The surface this binder covered is made mostly of two helical stretches of its target, an HTH gntR-type domain-containing protein. Together they present a hydrophobic patch of phenylalanine, methionine, leucine and alanine, bordered by acidic side chains and lysines. The binder was a 64-residue miniprotein that laid two helices of its own over the patch.

Target sequence: MTLSKFNLPDLGNTPSTSEIITRHLREAIVAGHFAEDEPIRQDDIARQFNVSKIPVREALKRLEAEGLVMFQRNRGAMVTRISEVELAQMFEVRMLLEDKVLRLAIPNMTEDTFARAEAICREFIGEDDVGRWAELNWQLHACLYEPAQRPFLVGLIRSVHDKLERYLRMQMSLSAGKERADHEHREILDACRAGDVERAVKLLDEHIAGVCKTLFEFLPSSH

Starting binder: SELESLARKIEALRIFRKIAKEKKSEDLKEFVKELAKAFYDRYSKKLPKEAEGLKEELEAVEKQ

In silico complex, binder last:
């Protein structure tokens, strides 16, 4: 007897238990329901959803990949906290350095530059693995900056992006953030293709500031 | 604590306000205004005295 003889539900369109838990935990985190230094206790979550710890652990791993949760030794899962001053200072550095490097790059951009940047944008929007989003985001920026012929400057900018990696994953995971980033990247690329340096830098500044705004609006409290 | 978080948010707004002035950017000024208002709405009932710092930043950016 095959299962096809039973009136079975179509589980392909039903969210998994871990997906349901992930969505509810994300909403609770965004709403500020976890106090400063309050661990997200797997036992409590499992009890509240009347499930085993397995789908809870899976949900927490997904939230960690999204940057919303951090695993800390001896403390378990905690909501990600951001030092607002440090974040603002990192974004200040980005705006100063990336403004300069983009201005140097635009006069040297070629059709090959634009073709490679477009290919990265297509890969970015099509990428389902959250863990790859920050690196693809960097690859786009680096592609636009390379024509400046300032590898030391690009390396400094990379080091700031590396320190921001978790927060960039978080921002792109929030409220259509990935799609918004793709749109903003394409606007910057269009300005670069047009040779419009002032517009490209303005759009880049707005893009950087928009990331920071999303992160600050998300943070219900900090350490 | 929420008090420490608010204080850090005010200091972060000051950093962005100064960047907006340096770049002469109306778009960054608007970003600072929007963020200050959103933070004020979030904190003014919980920490009304401390939220006055957000009003001060809003006034400062509007004068630029």
């Amino acid at each position: 007897m095959t299962l096809s003889k039973f009136n079975l539900p179509d589980l392909g369109n039903t969210p998994s238990t871990s997906e349901i838990i992930t969505r509810h935990l994300r909403e609770a985190i965004v709403a500020g329901h976890f106090a400063e230094d309050e661990p997200i206790r797997q036992d409590d979550i499992a009890r509240q959803f009347n499930v085993s710890k397995i789908p809870v652990r899976e949900a927490l791993k997904r939230l960690e990949a999204e940057g919303l949760v951090m695993f800390q030794r001896n403390r378990g899962a905690m909501v990600t906290r951001i030092s607002e001053v440090e974040l603002a200072q990192m974004f200040e550095v980005r705006m100063l350095l990336e403004d300069k490097v983009l201005r140097l790059a635009i006069p040297n951009m070629t059709e090959d530059t634009f073709a490679r940047a477009e290919a990265i944008c297509r890969e970015f929007i099509g990428e389902d693995d959250v863990g790859r989003w920050a690196e693809l985001n960097w690859q786009l920026h680096a592609c636009l900056y390379e024509p400046a012929q300032r590898p030391f400057l690009v390396g400094l900018i990379r080091s700031v992006h590396d320190k921001l990696e978790r927060y960039l994953r978080m921002q792109m995971s929030l409220s259509a953030g990935k799609e918004r980033a793709d749109h903003e990247h394409r606007e910057i690329l269009d300005a670069c293709r047009a040779g419009d340096v002032e517009r490209a830098v303005k759009l880049l500044d707005e893009h950087i500031a928009g990331v920071c705004k999303t992160l600050f609006e998300f943070l219900p409290s900090s350490h | 604590s929420e008090l420490e978080s608010l204080a850090r948010k005010i200091e972060a707004l000051r950093i962005f306000r100064k960047i907006a002035k340096e770049k002469k950017s109306e778009d960054l000024k608007e970003f600072v205004k929007e963020l200050a208002k959103a933070f004020y709405d979030r904190y003014s009932k919980k920490l009304p005295k401390e939220a006055e710092g957000l009003k001060e930043e809003l006034e400062a950016v509007e004068k630029q």

All structures and effects here were computed, not measured, with each outcome resting on how a structure prediction model scored the interface.

At the start, the binder's first helix ran from Arg8 and Lys9, both paired with target Glu84, past Phe16 on the hydrophobic patch, to Lys23. Its second helix contributed Phe31, Leu35 and Phe39, among others. Each step mutated the parent, meaning the best design so far, and was compared with it.

Step 1 changed Lys23 to His and Arg42 to Val, and was predicted to be deleterious. In the parent, Lys23 lay against target Met95 and formed salt bridges with target Asp99 and Asp205, while Arg42 hydrogen-bonded to the backbone of target Pro220. The variant could not be placed reliably. A short, mostly neutral histidine seems a poor partner for two aspartates, but either mutation could have been responsible.

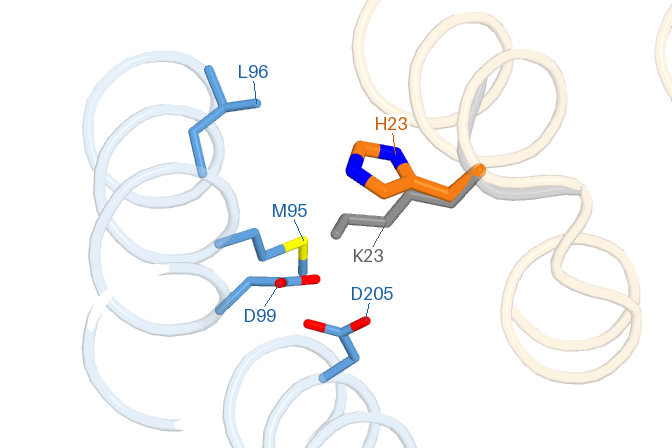
Lys23 to His, overlaid on the parent's pose near target Met95, Asp99 and Asp205, with the old side chain gray, the new one orange and target residues blue. Each close-up shows one of several predicted models, with close polar atoms joined by dashes; the text goes by what most predictions agree on, which may be fewer bonds.

Step 2, Ser5 to Leu with Lys23 to Gln, was predicted to impair binding. Leucine cannot make the serine's hydrogen bond to target Glu84, and glutamine has no charge to offer the target's aspartates. That reasoning rests on the parent's contacts, because the variant's position was uncertain.

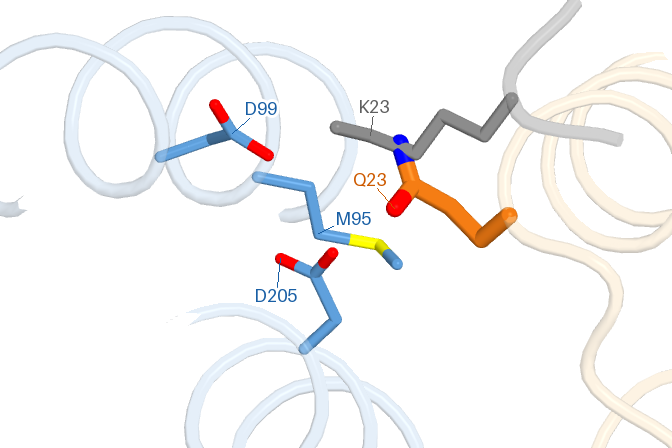
Lys23 to Gln beside target Met95, Asp99 and Asp205.

In step 3, Arg8 to Gln and Gln64 to Leu improved the modelled interface. Binder position 8 exchanged a salt bridge with target Glu84 for a hydrogen bond to that residue's backbone, and stayed against target Val85. Binder Leu35 slipped off target Phe216. Position 64 had no lasting contact before or after, making the glutamine the likelier contributor. Both mutations were carried forward.

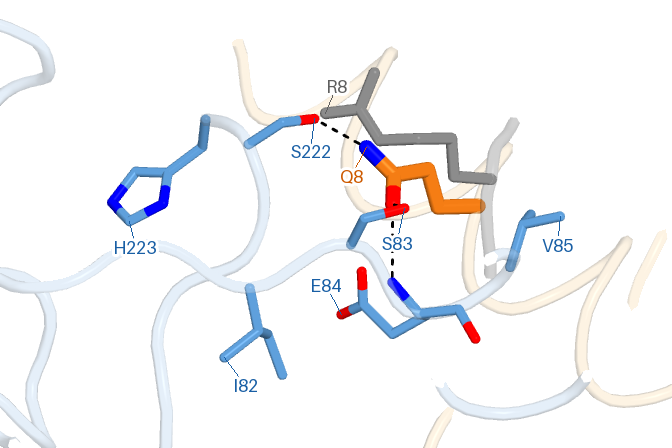
Arg8 to Gln among target residues including Ser83, Glu84 and Val85.

Step 4 brought Ile19 to Val and Ala38 to Ile, a pair predicted to be strongly beneficial. The smaller Val19 kept target Glu92 and Met95 and added Leu96. Where Ala38 had only grazed target Glu217, isoleucine rested on both it and Lys213, plausibly using the hydrocarbon stems of those charged side chains. Elsewhere, binder Gln8 gained a hydrogen bond to the backbone of target Val85, and binder Lys23 and Phe31 reached target Leu96 and Met95, respectively. Both helices seem to have settled more snugly, and this design became the parent.

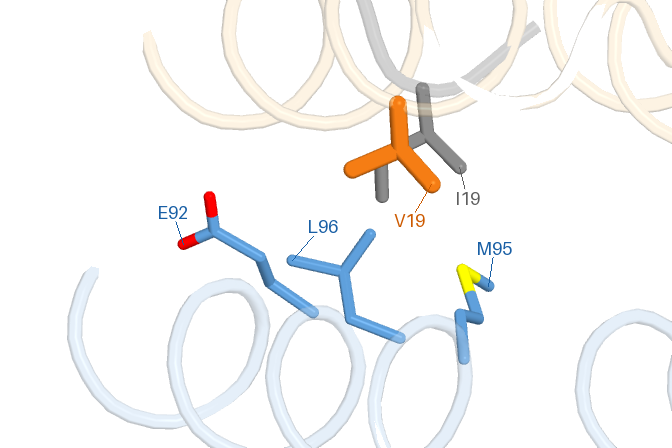
Ile19 to Val next to target Glu92, Met95 and Leu96.

Lys9 to Phe, alone in step 5, was predicted to be severely damaging. The lysine had lain along target Glu84 and formed a salt bridge with it, and the variant had no dependable placement. With binder Arg8 already gone, the mutation probably left that acid facing a nonpolar ring with no charged partner.

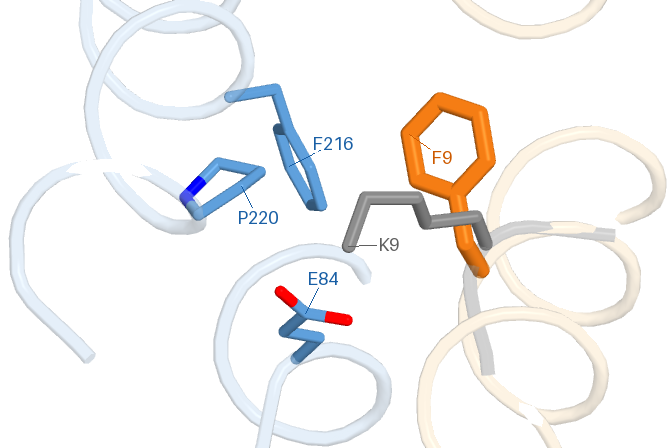
Lys9 to Phe, overlaid on the parent's pose, with target Glu84, Phe216 and Pro220.

Step 6 changed Gln8 to Trp and Leu64 back to Gln, and the modelled interface deteriorated. Tryptophan touched target Val85 but lacked the glutamine's hydrogen bonds to the Glu84 and Val85 backbone. Binder Glu11 also lost touch with target Val85. Position 64 still made no steady contact, so suspicion falls on the tryptophan.

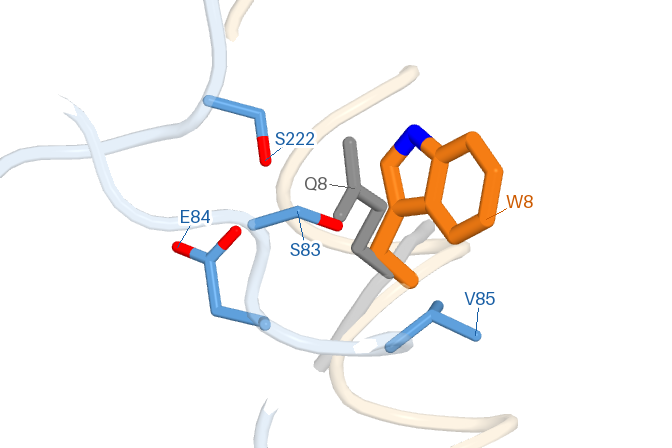
Gln8 to Trp near target Ser83, Glu84, Val85 and Ser222.

With Phe39 to Met in step 7, the binder was predicted to bind much more weakly. Both side chains met target Phe216, but a flexible methionine may brace against that ring less well than another ring does. Farther away, binder Gln8 lost its hydrogen bonds to the target backbone, and new contacts along the first helix apparently did not compensate.

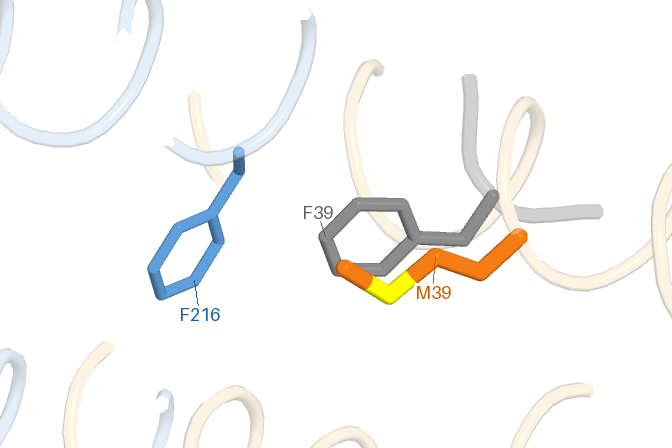
Phe39 to Met against target Phe216.

Step 8 paired Gln8 to Trp with Glu22 to Lys and was predicted to be deleterious. Binder position 22 only brushed target Leu96, whichever charge it carried. The tryptophan again kept only the contact with target Val85, strengthening the case that the glutamine's hydrogen bonds mattered.

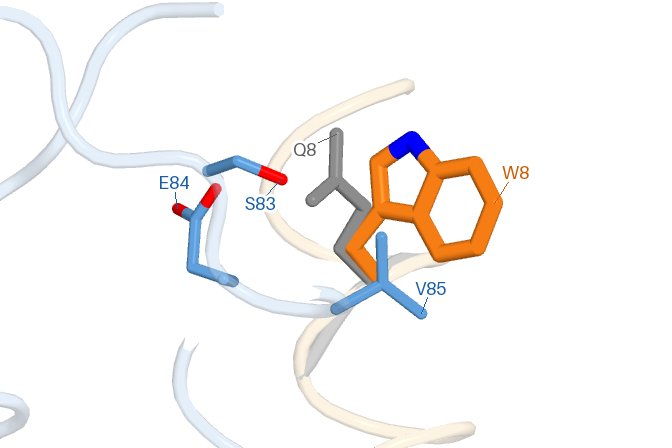
Gln8 to Trp beside target Ser83, Glu84 and Val85.

In step 9, Asp27 to Val was predicted to be advantageous. The aspartate had formed a salt bridge with target Lys202, but also sat close to the like charge of target Glu206. Valine lay against both and added target Asp205. Relief from repulsion and broader packing on this acidic stretch appear to have outweighed the lost salt bridge. Val27 joined the parent.

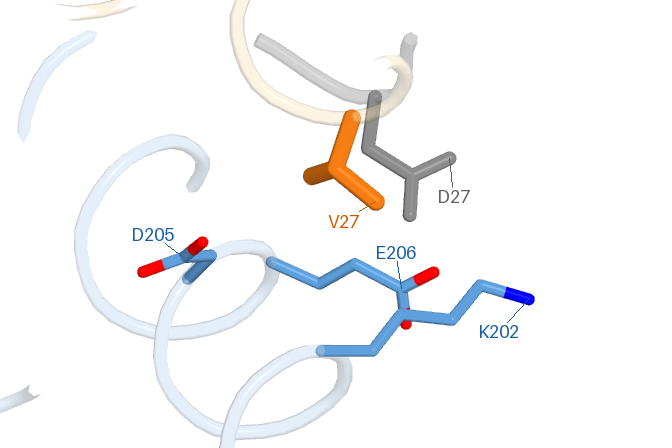
Asp27 to Val with target Lys202, Asp205 and Glu206.

Step 10 introduced Gln8 to Ile and Ile15 to Phe, and the modelled interface deteriorated sharply. Isoleucine could not hydrogen-bond to the target backbone, while Phe15 extended beyond target Glu92 onto Met95 and Leu96. The binder shifted, perhaps to accommodate the ring. Its Ala12 left target Phe216, its Phe16 left target Ala88, and its Lys23 approached the like charge of target Arg103.

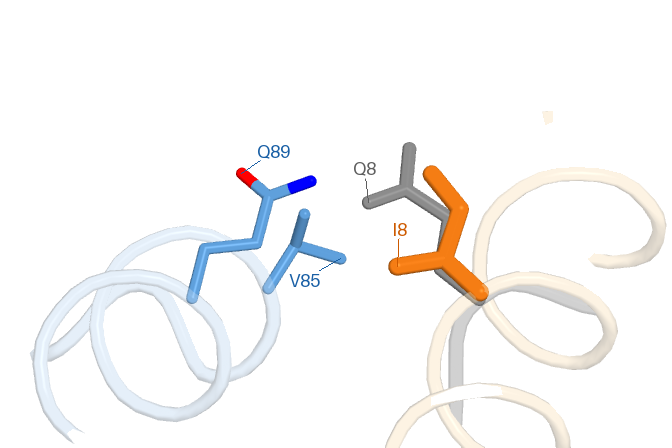
Gln8 to Ile near target Val85 and Gln89, with the parent overlaid on the new pose.

Gln8 to Trp and Lys9 to Asn, in step 11, were predicted to impair binding. Tryptophan once more touched only target Val85, and the short asparagine merely skimmed target Glu84 and Phe216. Binder Leu35 regained target Phe216, seemingly too little to offset losing both the backbone hydrogen bonds and the salt bridge.

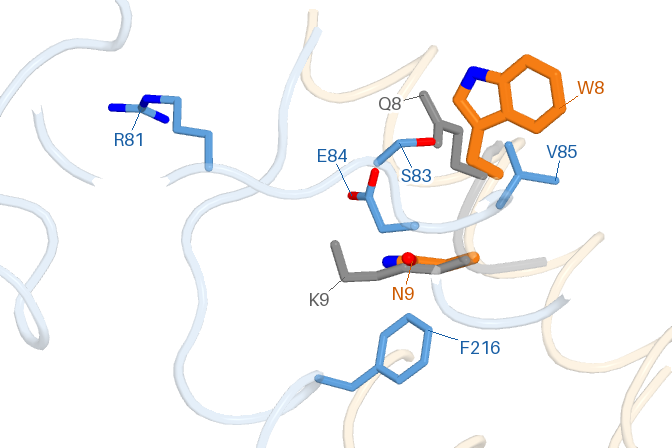
Gln8 to Trp and Lys9 to Asn around target Glu84, Val85 and Phe216.

Step 12, Glu34 to Ala with Leu35 to Met, gave a design predicted to bind more weakly. Methionine settled onto target Lys213 and Phe216, where leucine had hardly reached the latter. Alanine, however, gave up the glutamate's salt bridge to target Lys213. The charge pair may have been worth more than the added packing, though neither mutation was tried alone.

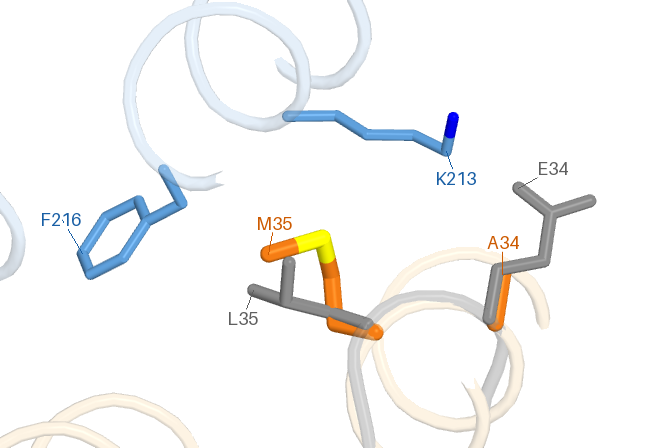
Leu35 to Met and Glu34 to Ala facing target Lys213 and Phe216.

In step 13, Ile15 to Gln and Phe16 to Tyr were predicted to be highly deleterious. The parent's Ile15 leaned on target Glu92, and its Phe16 nestled among target Ala88, Phe91, Met95, Cys212 and Phe216. Burying a hydroxyl in such nonpolar surroundings is a plausible cost, but the model gave no trustworthy arrangement in which to check it.

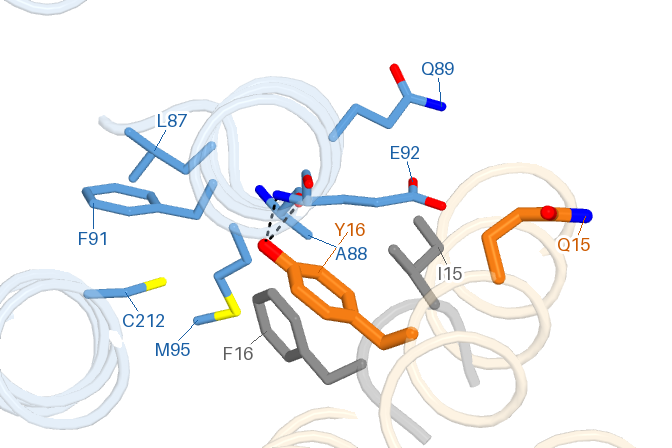
Phe16 to Tyr and Ile15 to Gln among target Ala88, Phe91, Glu92, Met95 and Cys212.

Step 14 changed Ser5 to Asp and Val27 back to Asp, and was predicted to be damaging. Asp5 made new hydrogen bonds to target Ser222. Asp27 recovered its salt bridge with target Lys202, along with its uneasy closeness to target Glu206, and binder Val19 lost target Leu96. Given step 9, the reversal probably cost more than Asp5 could repay.

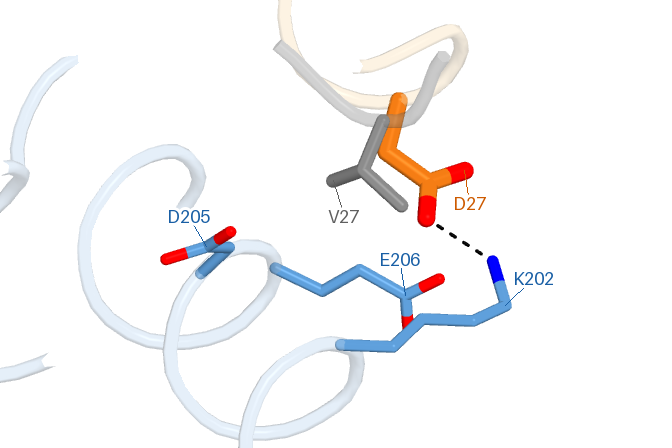
Val27 to Asp with target Lys202, Asp205 and Glu206.

After Phe31 to Tyr in step 15, the modelled interface deteriorated. The ring stayed on target Ala209 and Lys213 but traded Met95 and Cys212 for Gly210. Binder Phe16 and Val19 also lost target Met95 and Leu96, respectively. Despite some gains nearer the binder's N-terminus, the hydroxyl seems to have drawn the ring away from the hydrophobic centre and loosened it.

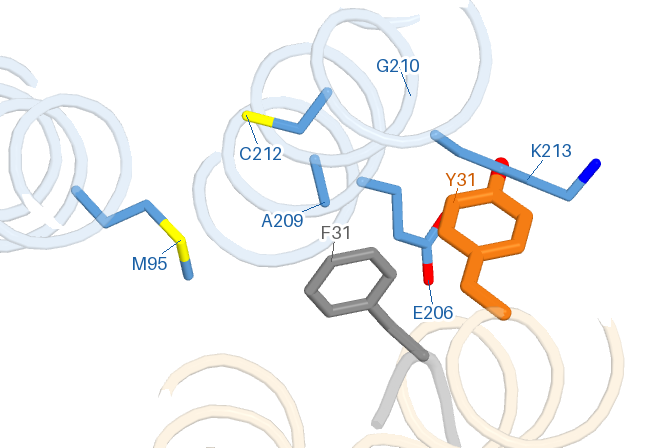
Phe31 to Tyr near target Met95, Ala209, Gly210, Cys212 and Lys213.

Step 16 combined Lys23 to Phe with Val27 to Ser and was predicted to impair binding greatly. Phenylalanine lay against target Met95, Leu96 and Asp99, but the salt bridges to Asp99 and Asp205 were gone, as was a hydrogen bond to the Met95 backbone. Serine kept only target Glu206. Neither position now held target Asp205, which may help explain the size of the loss.

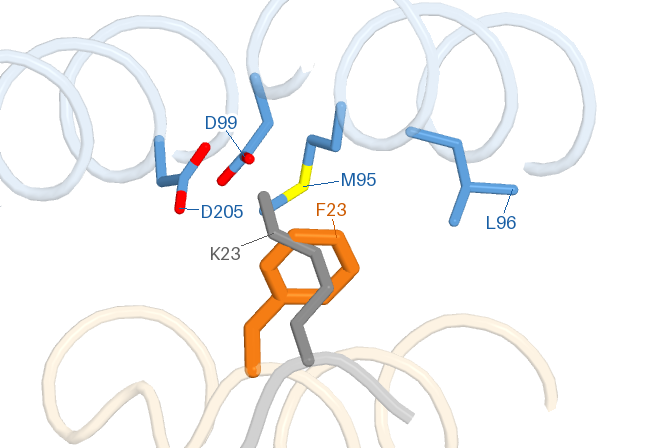
Lys23 to Phe beside target Met95, Leu96, Asp99 and Asp205.

Phe16 to Val and Leu28 to Ile made up step 17, and the design was predicted to bind far more weakly. Of the pocket that phenylalanine had filled, valine reached only target Phe91. Ile28 kept target Met95 but lost Asp205, and binder Gln8 lost its hydrogen bonds to the target backbone. An underfilled pocket is the most natural reading, although the mutations were not separated.

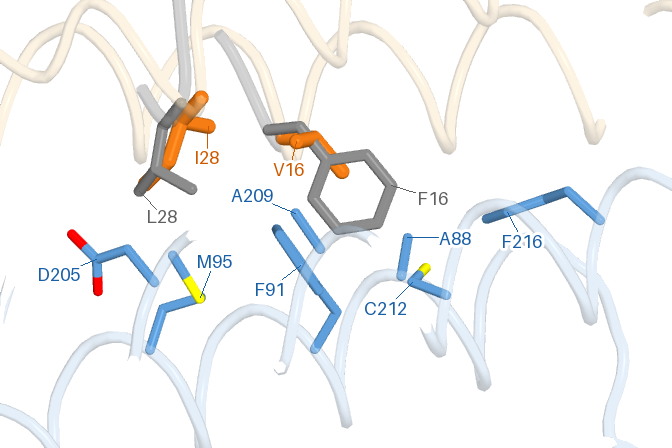
Phe16 to Val and Leu28 to Ile among target residues including Phe91, Met95, Asp205 and Phe216.

Step 18, Ser1 to Tyr with Gln8 to Lys, was predicted to be deleterious. Ser1 had scarcely touched the target's C-terminal tail, and tyrosine found no stable contact. Lys8 remained against target Glu84 and Val85 but made no hydrogen bonds to their backbone. It also brought a positive charge near target Arg81, a likely source of repulsion.

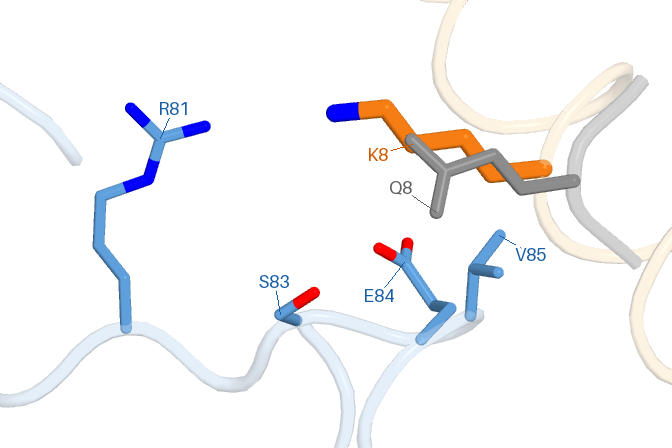
Gln8 to Lys near target Arg81, Ser83, Glu84 and Val85.

The best design overall was therefore the one from step 9, carrying Arg8 to Gln, Ile19 to Val, Asp27 to Val, Ala38 to Ile and Gln64 to Leu. Its interface was modelled with confidence, and it was predicted to bind much more tightly than the starting binder.

Final binder: SELESLAQKIEALRIFRKVAKEKKSEVLKEFVKELAKIFYDRYSKKLPKEAEGLKEELEAVEKL

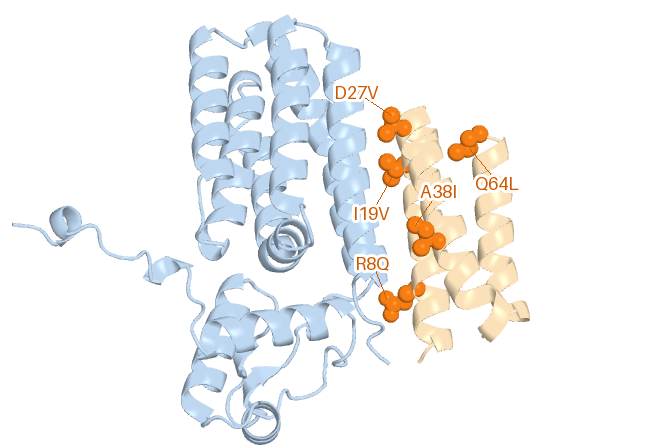
The final complex, with the target pale blue, the binder pale orange and side chains that differ from the start as orange spheres.

At the centre of this surface, the predictions favor phenylalanines: binder Phe16 in the pocket around target Phe91, binder Phe31 against target Met95 and Cys212, and binder Phe39 on target Phe216. Designs that added a hydroxyl to one of these rings or replaced it with a nonaromatic side chain all fared worse. Around the centre they favor compact, branched hydrophobic residues, with Val27 on the target's acidic edge and Val19 and Ile38 supported as a pair.

At the rim, the predictions favor closely matched polar side chains. Binder Gln8 bonds to the backbone of target Glu84 and Val85, and binder Lys9 pairs with target Glu84. On the evidence of combined mutations only, they also favor keeping binder Lys23 between target Asp99 and Asp205, and binder Glu34 opposite target Lys213. The things to avoid are a hydrophobic or positively charged residue at binder position 8, an acid at position 27, and giving up the salt bridges at positions 9, 23 and 34.